Editing a minibinder against a DUF559 domain-containing protein

The target was a DUF559 domain-containing protein from the Terrabacteria group.

Target sequence: MRRKQNTPTARTMRHDPTNSEEVLWERLRNRKVAGLKFRRQHTIDRFIVDFFCAEAHLVIEVDGLIHDEPNADAERQEILETLGLRVLRFTNEQILKSLKDVVDQITQSTTPPPE

Starting minibinder sequence: DRERQRALRRFVRRLFRAYRRGEGGAFGRVDRFIRRHFDDVDEGWRAFGRELDRLARRLRSREAKEELKRLRAAVFREKIRRDQ

The two are predicted to dock like this:
Amino acid sequence: MRRKQNTPTARTMRHDPTNSEEVLWERLRNRKVAGLKFRRQHTIDRFIVDFFCAEAHLVIEVDGLIHDEPNADAERQEILETLGLRVLRFTNEQILKSLKDVVDQITQSTTPPPE
Amino acid sequence: DRERQRALRRFVRRLFRAYRRGEGGAFGRVDRFIRRHFDDVDEGWRAFGRELDRLARRLRSREAKEELKRLRAAVFREKIRRDQ
Repeated sequence: MRRKQNTPTARTMRHDPTNSEEVLWERLRNRKVAGLKFRRQHTIDRFIVDFFCAEAHLVIEVDGLIHDEPNADAERQEILETLGLRVLRFTNEQILKSLKDVVDQITQSTTPPPE
Repeated sequence: DRERQRALRRFVRRLFRAYRRGEGGAFGRVDRFIRRHFDDVDEGWRAFGRELDRLARRLRSREAKEELKRLRAAVFREKIRRDQ
């Protein structure tokens, strides 16, 4: 059973996946990466992707240790790639502890190959 | 809600038949349908994608399934292009 109901505020969360999304968004917004416009929570096909840059054909997914539907993840990636999109996935830990490396990888993916 | 879902299903079937007959303008037809029937346009696009999945699973012919994939790609690639 899946619940969409908010949890009580009395519960303390030390690690929040939306927090890593906010951390990454702050580095992507306002064209801070290669002058490119990133959008968050963008609809593509039947999916909502975490970040999207249309000009670079790039989707960024923040995947914690969430394993709700492994086969759906593969299908999701195949559909996005069929549309000509490149998909980068980062864990919450990578974003929170290795943010510079994450941003460098994103930047690399927006740059055409040297040929 | 149910009426909208039925309308969406009918629309997708008609869209697919038109596509198979060589008719153009698929993106514009989908965009108009969504804007007419959904207050939340993004949810409309996701509902359309889900209905394409539903149709794909019901088609019996490999040829028809491939045609539906081409329709899907044509519509969503154009939507992505307009987001640039």

All structures and binding effects described here were predicted by computation, not measured in experiments.

The starting design served as the first template. The first edit, R46P, replaced the binder's Arg46 in helix 3, which hydrogen-bonded to target Thr43 and lay against target Arg46 and Ile48. As I read the prediction, R46P was a large loss for binding. No reliable complex emerged, probably because proline both removes those contacts and disrupts a helix.

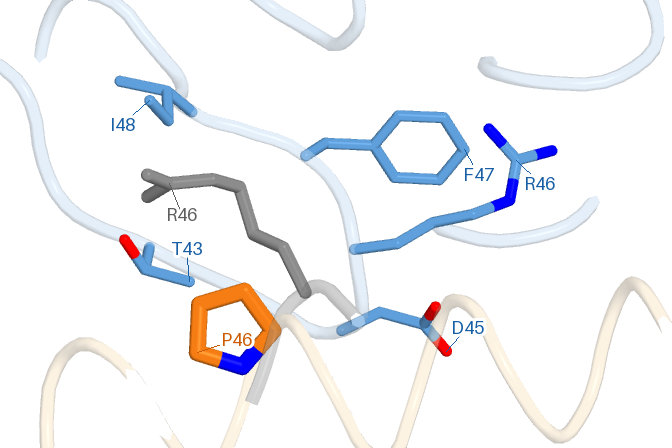
R46P near target Thr43, Arg46 and Ile48, with the old side chain gray, the new one orange and target residues blue. These views use one predicted model apiece and draw its polar contacts as dashes; the description keeps to bonds found in a majority of the models.

The next variant paired F76V with Q84N. The binder's Phe76, in helix 4, touched target Asp45 and Leu83, while its terminal Gln84 touched target Glu55 and hydrogen-bonded to His57 and the Ala54 backbone. The variant's predicted grip loosened sharply, leaving no dependable pose. Both new side chains are shorter and may have fallen short of their partners, but neither edit could be blamed alone.

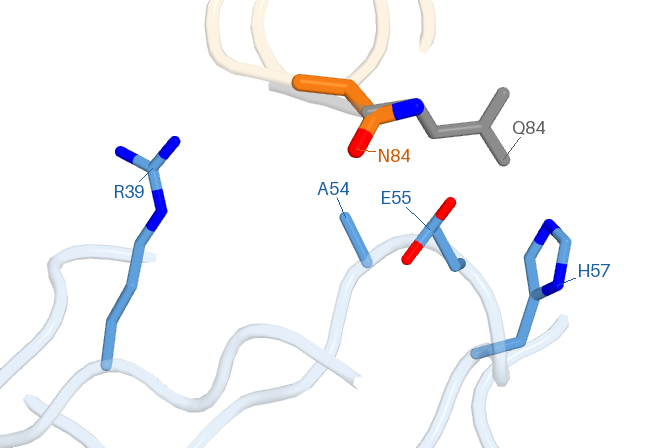
Q84N near target Ala54, Glu55 and His57.

W45Q and D83M also came together. The binder's Trp45, in helix 3, only grazed target Thr43 and Asp45. Its Asp83, in helix 4, hydrogen-bonded to target His42 and, through its backbone, to target Arg39. The pair was predicted to benefit binding and became the template. Gln45 now rested on target Thr43 and Asp45, and Met83 on target Arg39, His42 and Phe52, while binder Arg72 gained contact with target Ile79 and Leu83. Closer packing plausibly outweighed the lost hydrogen bonds, though the credit could not be divided between the edits.

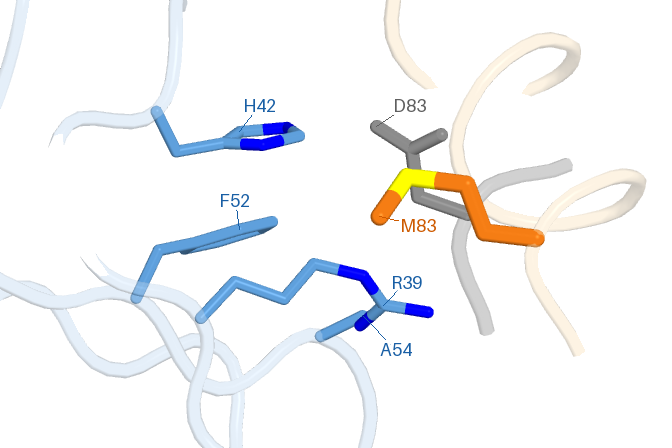
D83M near target Arg39, His42 and Phe52.

R72E reversed the charge of the binder's Arg72 in helix 4, which formed a salt bridge with target Asp45 and leaned on target Ile79 and Leu83. Computed binding was far down against the template, and the binder found no convincing placement. Putting a shorter, acidic side chain beside target Asp45 probably cost both attraction and packing.

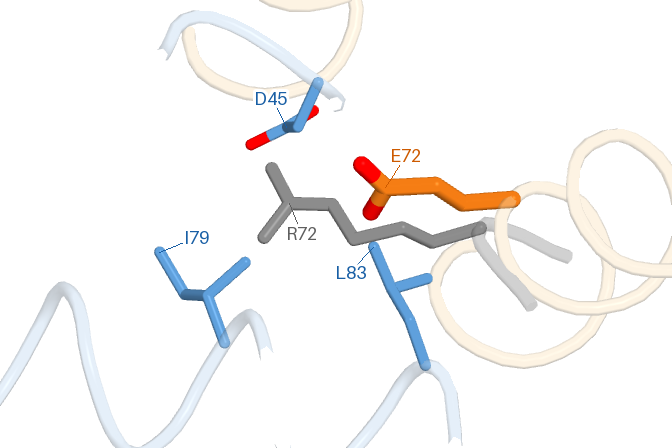
R72E near target Asp45, Ile79 and Leu83.

R72L replaced the same salt-bridging arginine with a nonpolar residue. In predicted binding, this variant underperformed the template. Leu72 kept only the contact with target Leu83, and a new salt bridge from binder Arg57 to target Glu75 did not make up the difference. Leucine apparently could not span the polar and nonpolar surface that arginine covered.

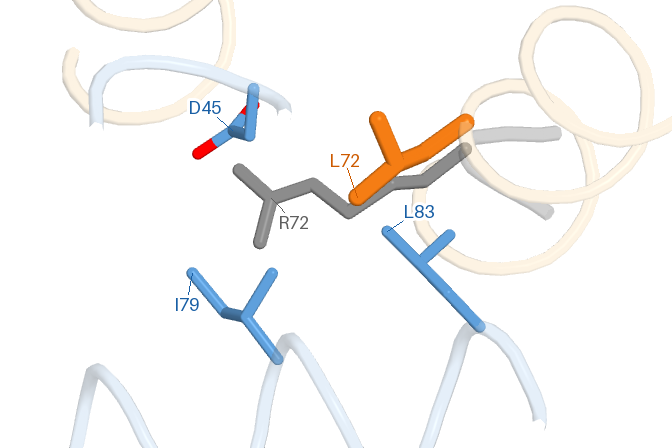
R72L near target Asp45, Ile79 and Leu83.

R72E was then combined with F76V. In this template, Arg72 still paired with target Asp45, and Phe76 nestled among target Ile44, Phe52, Leu83 and Leu85. With both edits present, modelled binding appeared diminished. Glu72 formed a salt bridge with target Arg46 but sat close to the like charge of target Asp45, and Val76 reached only target Leu83. The loss was milder than with R72E alone, perhaps because the smaller valine let the helix settle differently.

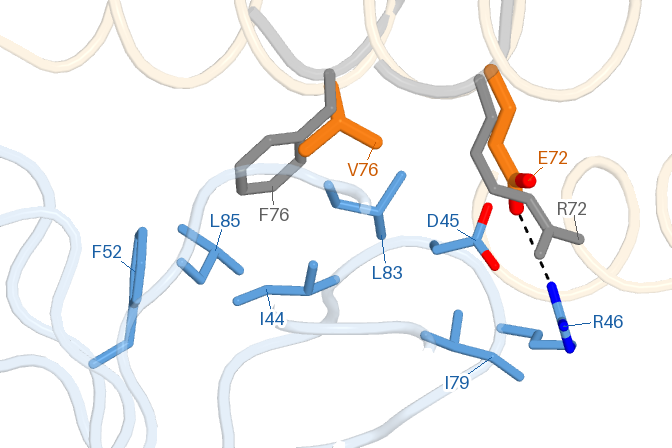
R72E and F76V near target Asp45, Arg46, Phe52 and Leu83.

F76L exchanged the binder's aromatic ring on that same hydrophobic patch for a branched side chain. To my eye, the prediction made F76L a non-event for binding, and the template kept Phe76. Leu76 touched target Asp45 and Leu83, binder Ile80 picked up target Leu85, and binder Arg77 hydrogen-bonded to the backbone of target Thr82. These gains may have offset the contacts lost with the ring.

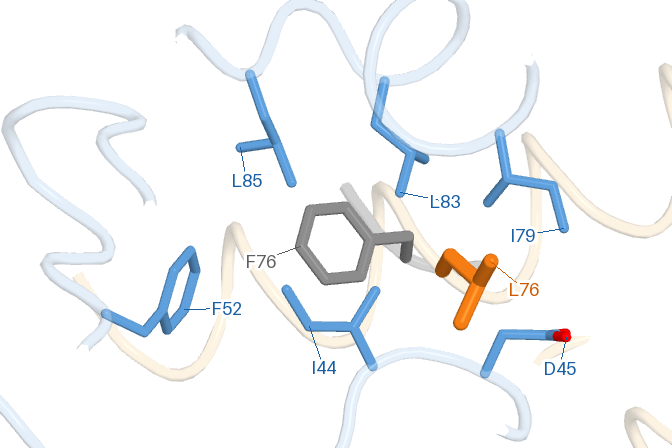
F76L near target Ile44, Phe52, Leu83 and Leu85.

D53K changed the binder's Asp53 in helix 3, which made a salt bridge with target Arg46 but lay near the like charge of target Glu75. The predicted grip tightened, and this variant became the template. Lys53 reversed the arrangement, pairing with Glu75 while sitting near the positive Arg46, and it packed against both. Reaching Glu75 without repelling it seemed to matter more than pairing with Arg46.

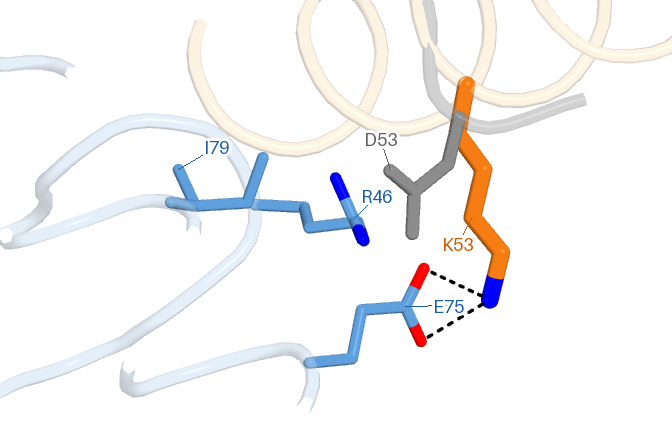
D53K near target Arg46, Glu75 and Ile79.

Q45R altered the binder's Gln45, which by now only brushed target Thr43 and Asp45. Relative to the template, the edit was predicted to be detrimental to binding. Arg45 made equally faint contact and formed no salt bridge with target Asp45, so the contacts did not explain the loss.

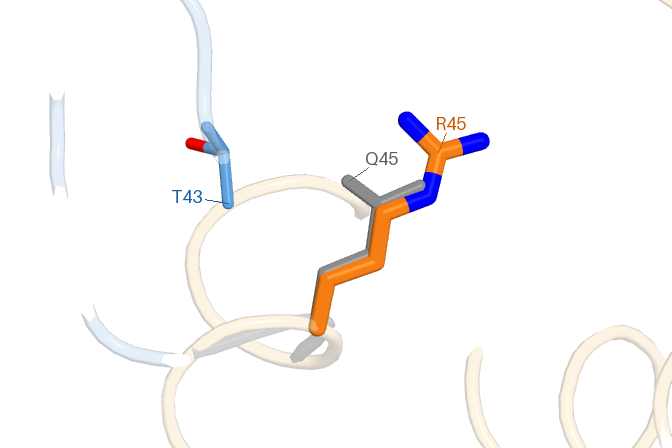
Q45R near target Thr43.

R77K changed the binder's Arg77 in helix 4, which had no consistent target contact in this template. Computed binding was flat, and Arg77 stayed. Lys77 found no lasting partner either, so the swap probably left both charge and interface much as they were.

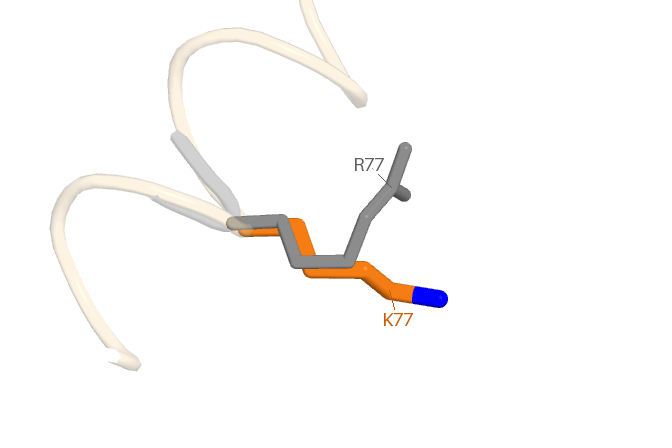
R77K, with no target residue close enough to be drawn.

K53F put an aromatic ring in place of the binder lysine that touched target Arg46 and paired with target Glu75. The variant's predicted binding paralleled that of the template, which kept Lys53. Phe53 lay against both target residues, giving up the salt bridge but also shedding the repulsion from Arg46. This suggested that a positive charge was dispensable here if the side chain still made good contact.

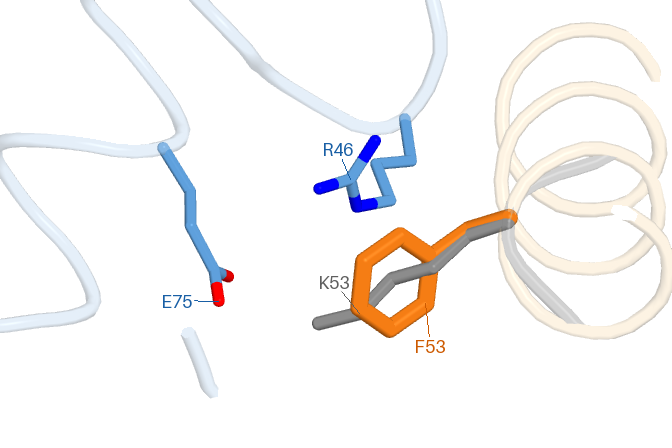
K53F near target Arg46 and Glu75, with the old binder laid onto the new pose.

F76L was tried again, now alongside Lys53, with Phe76 still resting on target Ile44, Phe52, Leu83 and Leu85. In its presence, modelled binding appeared enhanced, and the variant became the template. As before, Leu76 touched target Asp45 and Leu83, binder Ile80 gained target Leu85, and binder Arg77 bonded to the target's Thr82 backbone. Binder Gln84 also settled against target Ala54, while binder Arg72 lost its salt bridge. The contacts did not clearly explain why the result differed this time, but an edit's value evidently could depend on the rest of the binder.

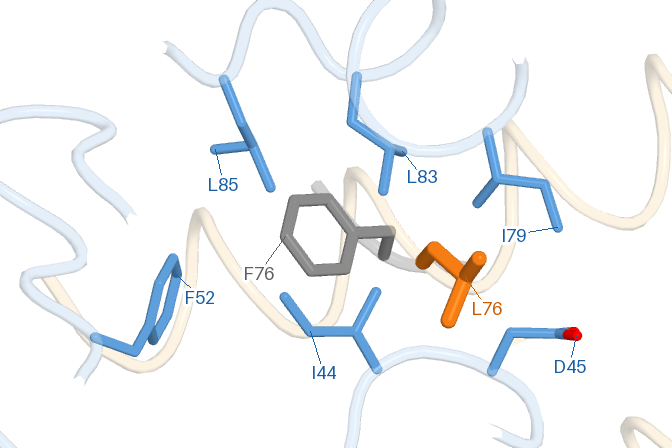
F76L near target Asp45, Phe52, Leu83 and Leu85.

R77Y replaced the binder arginine that now hydrogen-bonded to the backbone of target Thr82. As I see it, the prediction was a heavy loss for binding, with no trustworthy bound arrangement. A stiff, bulky ring may have been unable to keep that bond or to fit where the flexible arginine and lysine had been tolerated.

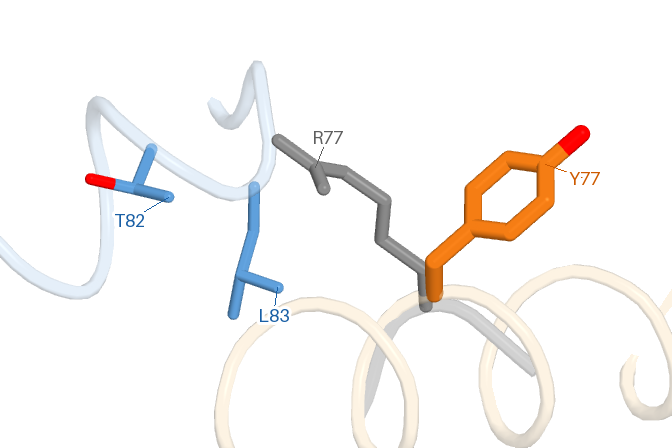
R77Y near target Thr82 and Leu83, with the variant laid onto the template's pose.

R72K kept the charge of the binder's Arg72, which in this template touched target Ile79 and sat near target Arg46. The predicted grip loosened. Lys72 restored the salt bridge with target Asp45, but remained near Arg46 and no longer touched Ile79. None of the replacements at this position showed that Ile79 contact, so arginine's packing may have counted for more than the salt bridge.

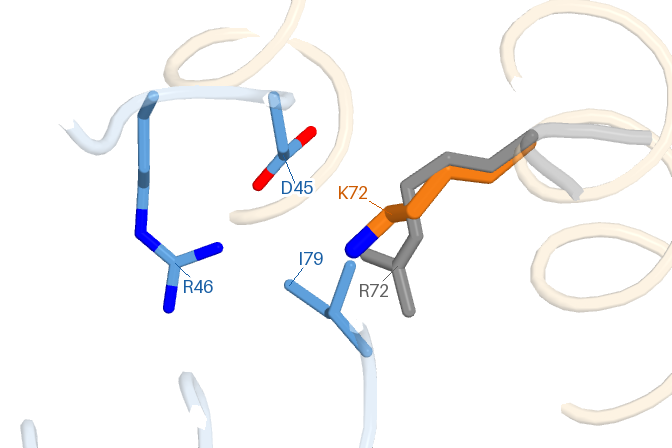
R72K near target Asp45, Arg46 and Ile79.

R77Y was next paired with M83F. The binder's Arg77 held the target's Thr82 backbone, and its Met83 lay across target Arg39, His42, Phe52 and Ala54. The pair was predicted to be strongly detrimental to binding, and no reliable complex formed. Since R77Y alone had done as much, the effect of Phe83 remained unknown.

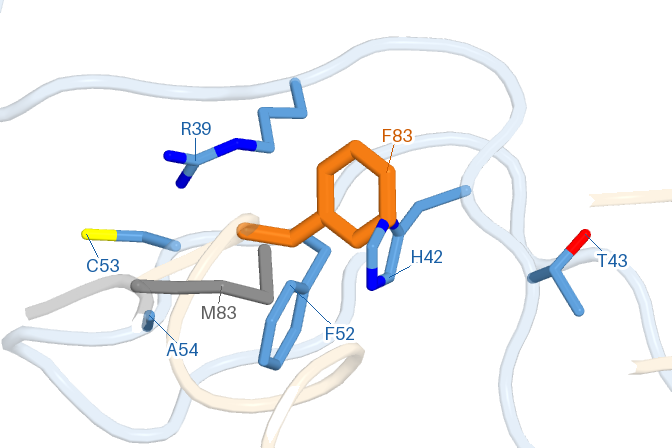
M83F near target Arg39, His42, Phe52 and Ala54, with the variant laid onto the template's pose.

K53L removed the binder lysine that rested on target Arg46 and formed a salt bridge with target Glu75. Computed binding was steeply down against the template. Leu53 scarcely reached either residue, the binder shifted, and its Gln84 lost the hydrogen bond to target His57. Leucine was probably too short to make the contacts that lysine or phenylalanine could, although phenylalanine had been tested on an earlier template.

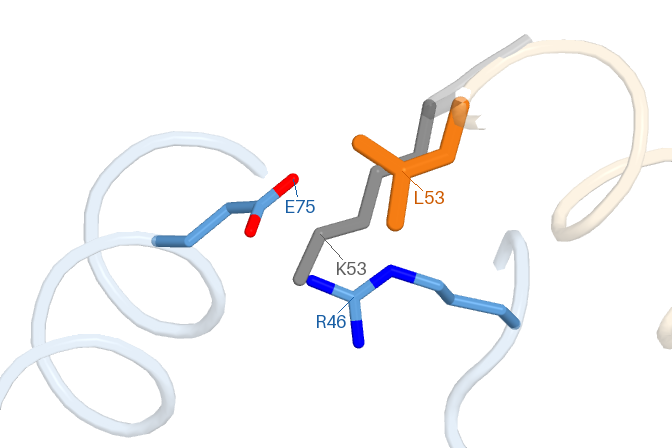
K53L near target Arg46 and Glu75.

L76R introduced a charge where the binder's Leu76 touched target Asp45 and Leu83. In predicted binding, the variant fell far short of the template and could not be placed with any certainty. Despite the nearby Asp45, this part of the target is largely hydrophobic, and burying a long, charged side chain there was probably costly.

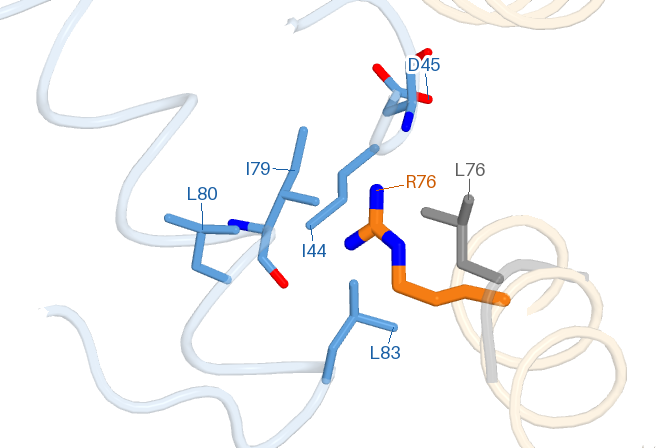
L76R near target Ile44, Asp45, Ile79 and Leu83, with the variant laid onto the template's pose.

The best design carried W45Q, D53K, F76L and D83M. It was predicted to bind far better than the starting design, with a confidently modelled interface.

Final sequence: DRERQRALRRFVRRLFRAYRRGEGGAFGRVDRFIRRHFDDVDEGQRAFGRELKRLARRLRSREAKEELKRLRAAVLREKIRRMQ

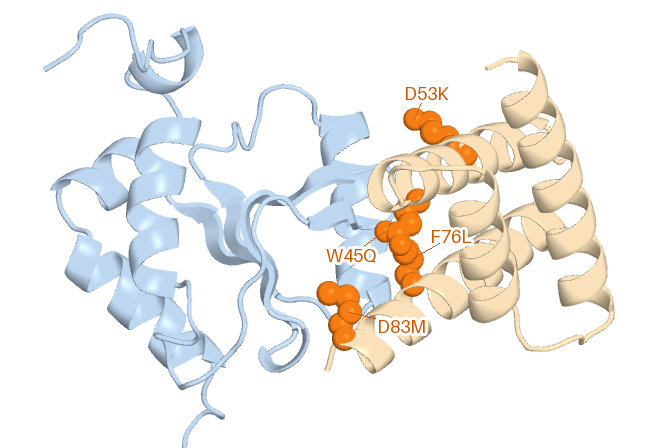
The whole final complex, with the target pale blue, the binder pale orange and the side chains that differ from the start as orange spheres.

For this target, the predictions favored nonpolar packing from binder helix 4. Position 76 suited leucine against target Leu83, with phenylalanine equal or behind depending on the template, while Ile80 covered target Phe52, Leu83 and Leu85. Methionine at 83, adopted together with glutamine at 45, lay across target Arg39, His42, Phe52 and Ala54. Around these, the favored design kept Arg72 against target Ile79, Arg77 bonded to the target's Thr82 backbone, and Gln84 bonded to target Ala54 and His57.

On binder helix 3, the predictions favored keeping Arg46 against target Thr43 and giving position 53 enough reach to meet both target Arg46 and Glu75, as lysine and phenylalanine did. They argued against proline at 46, arginine at 45 or 76, aspartate or leucine at 53, tyrosine at 77, and glutamate, leucine or even lysine at 72. Side chains that fit the target's surface generally fared better in the predictions than those that merely offered a complementary charge.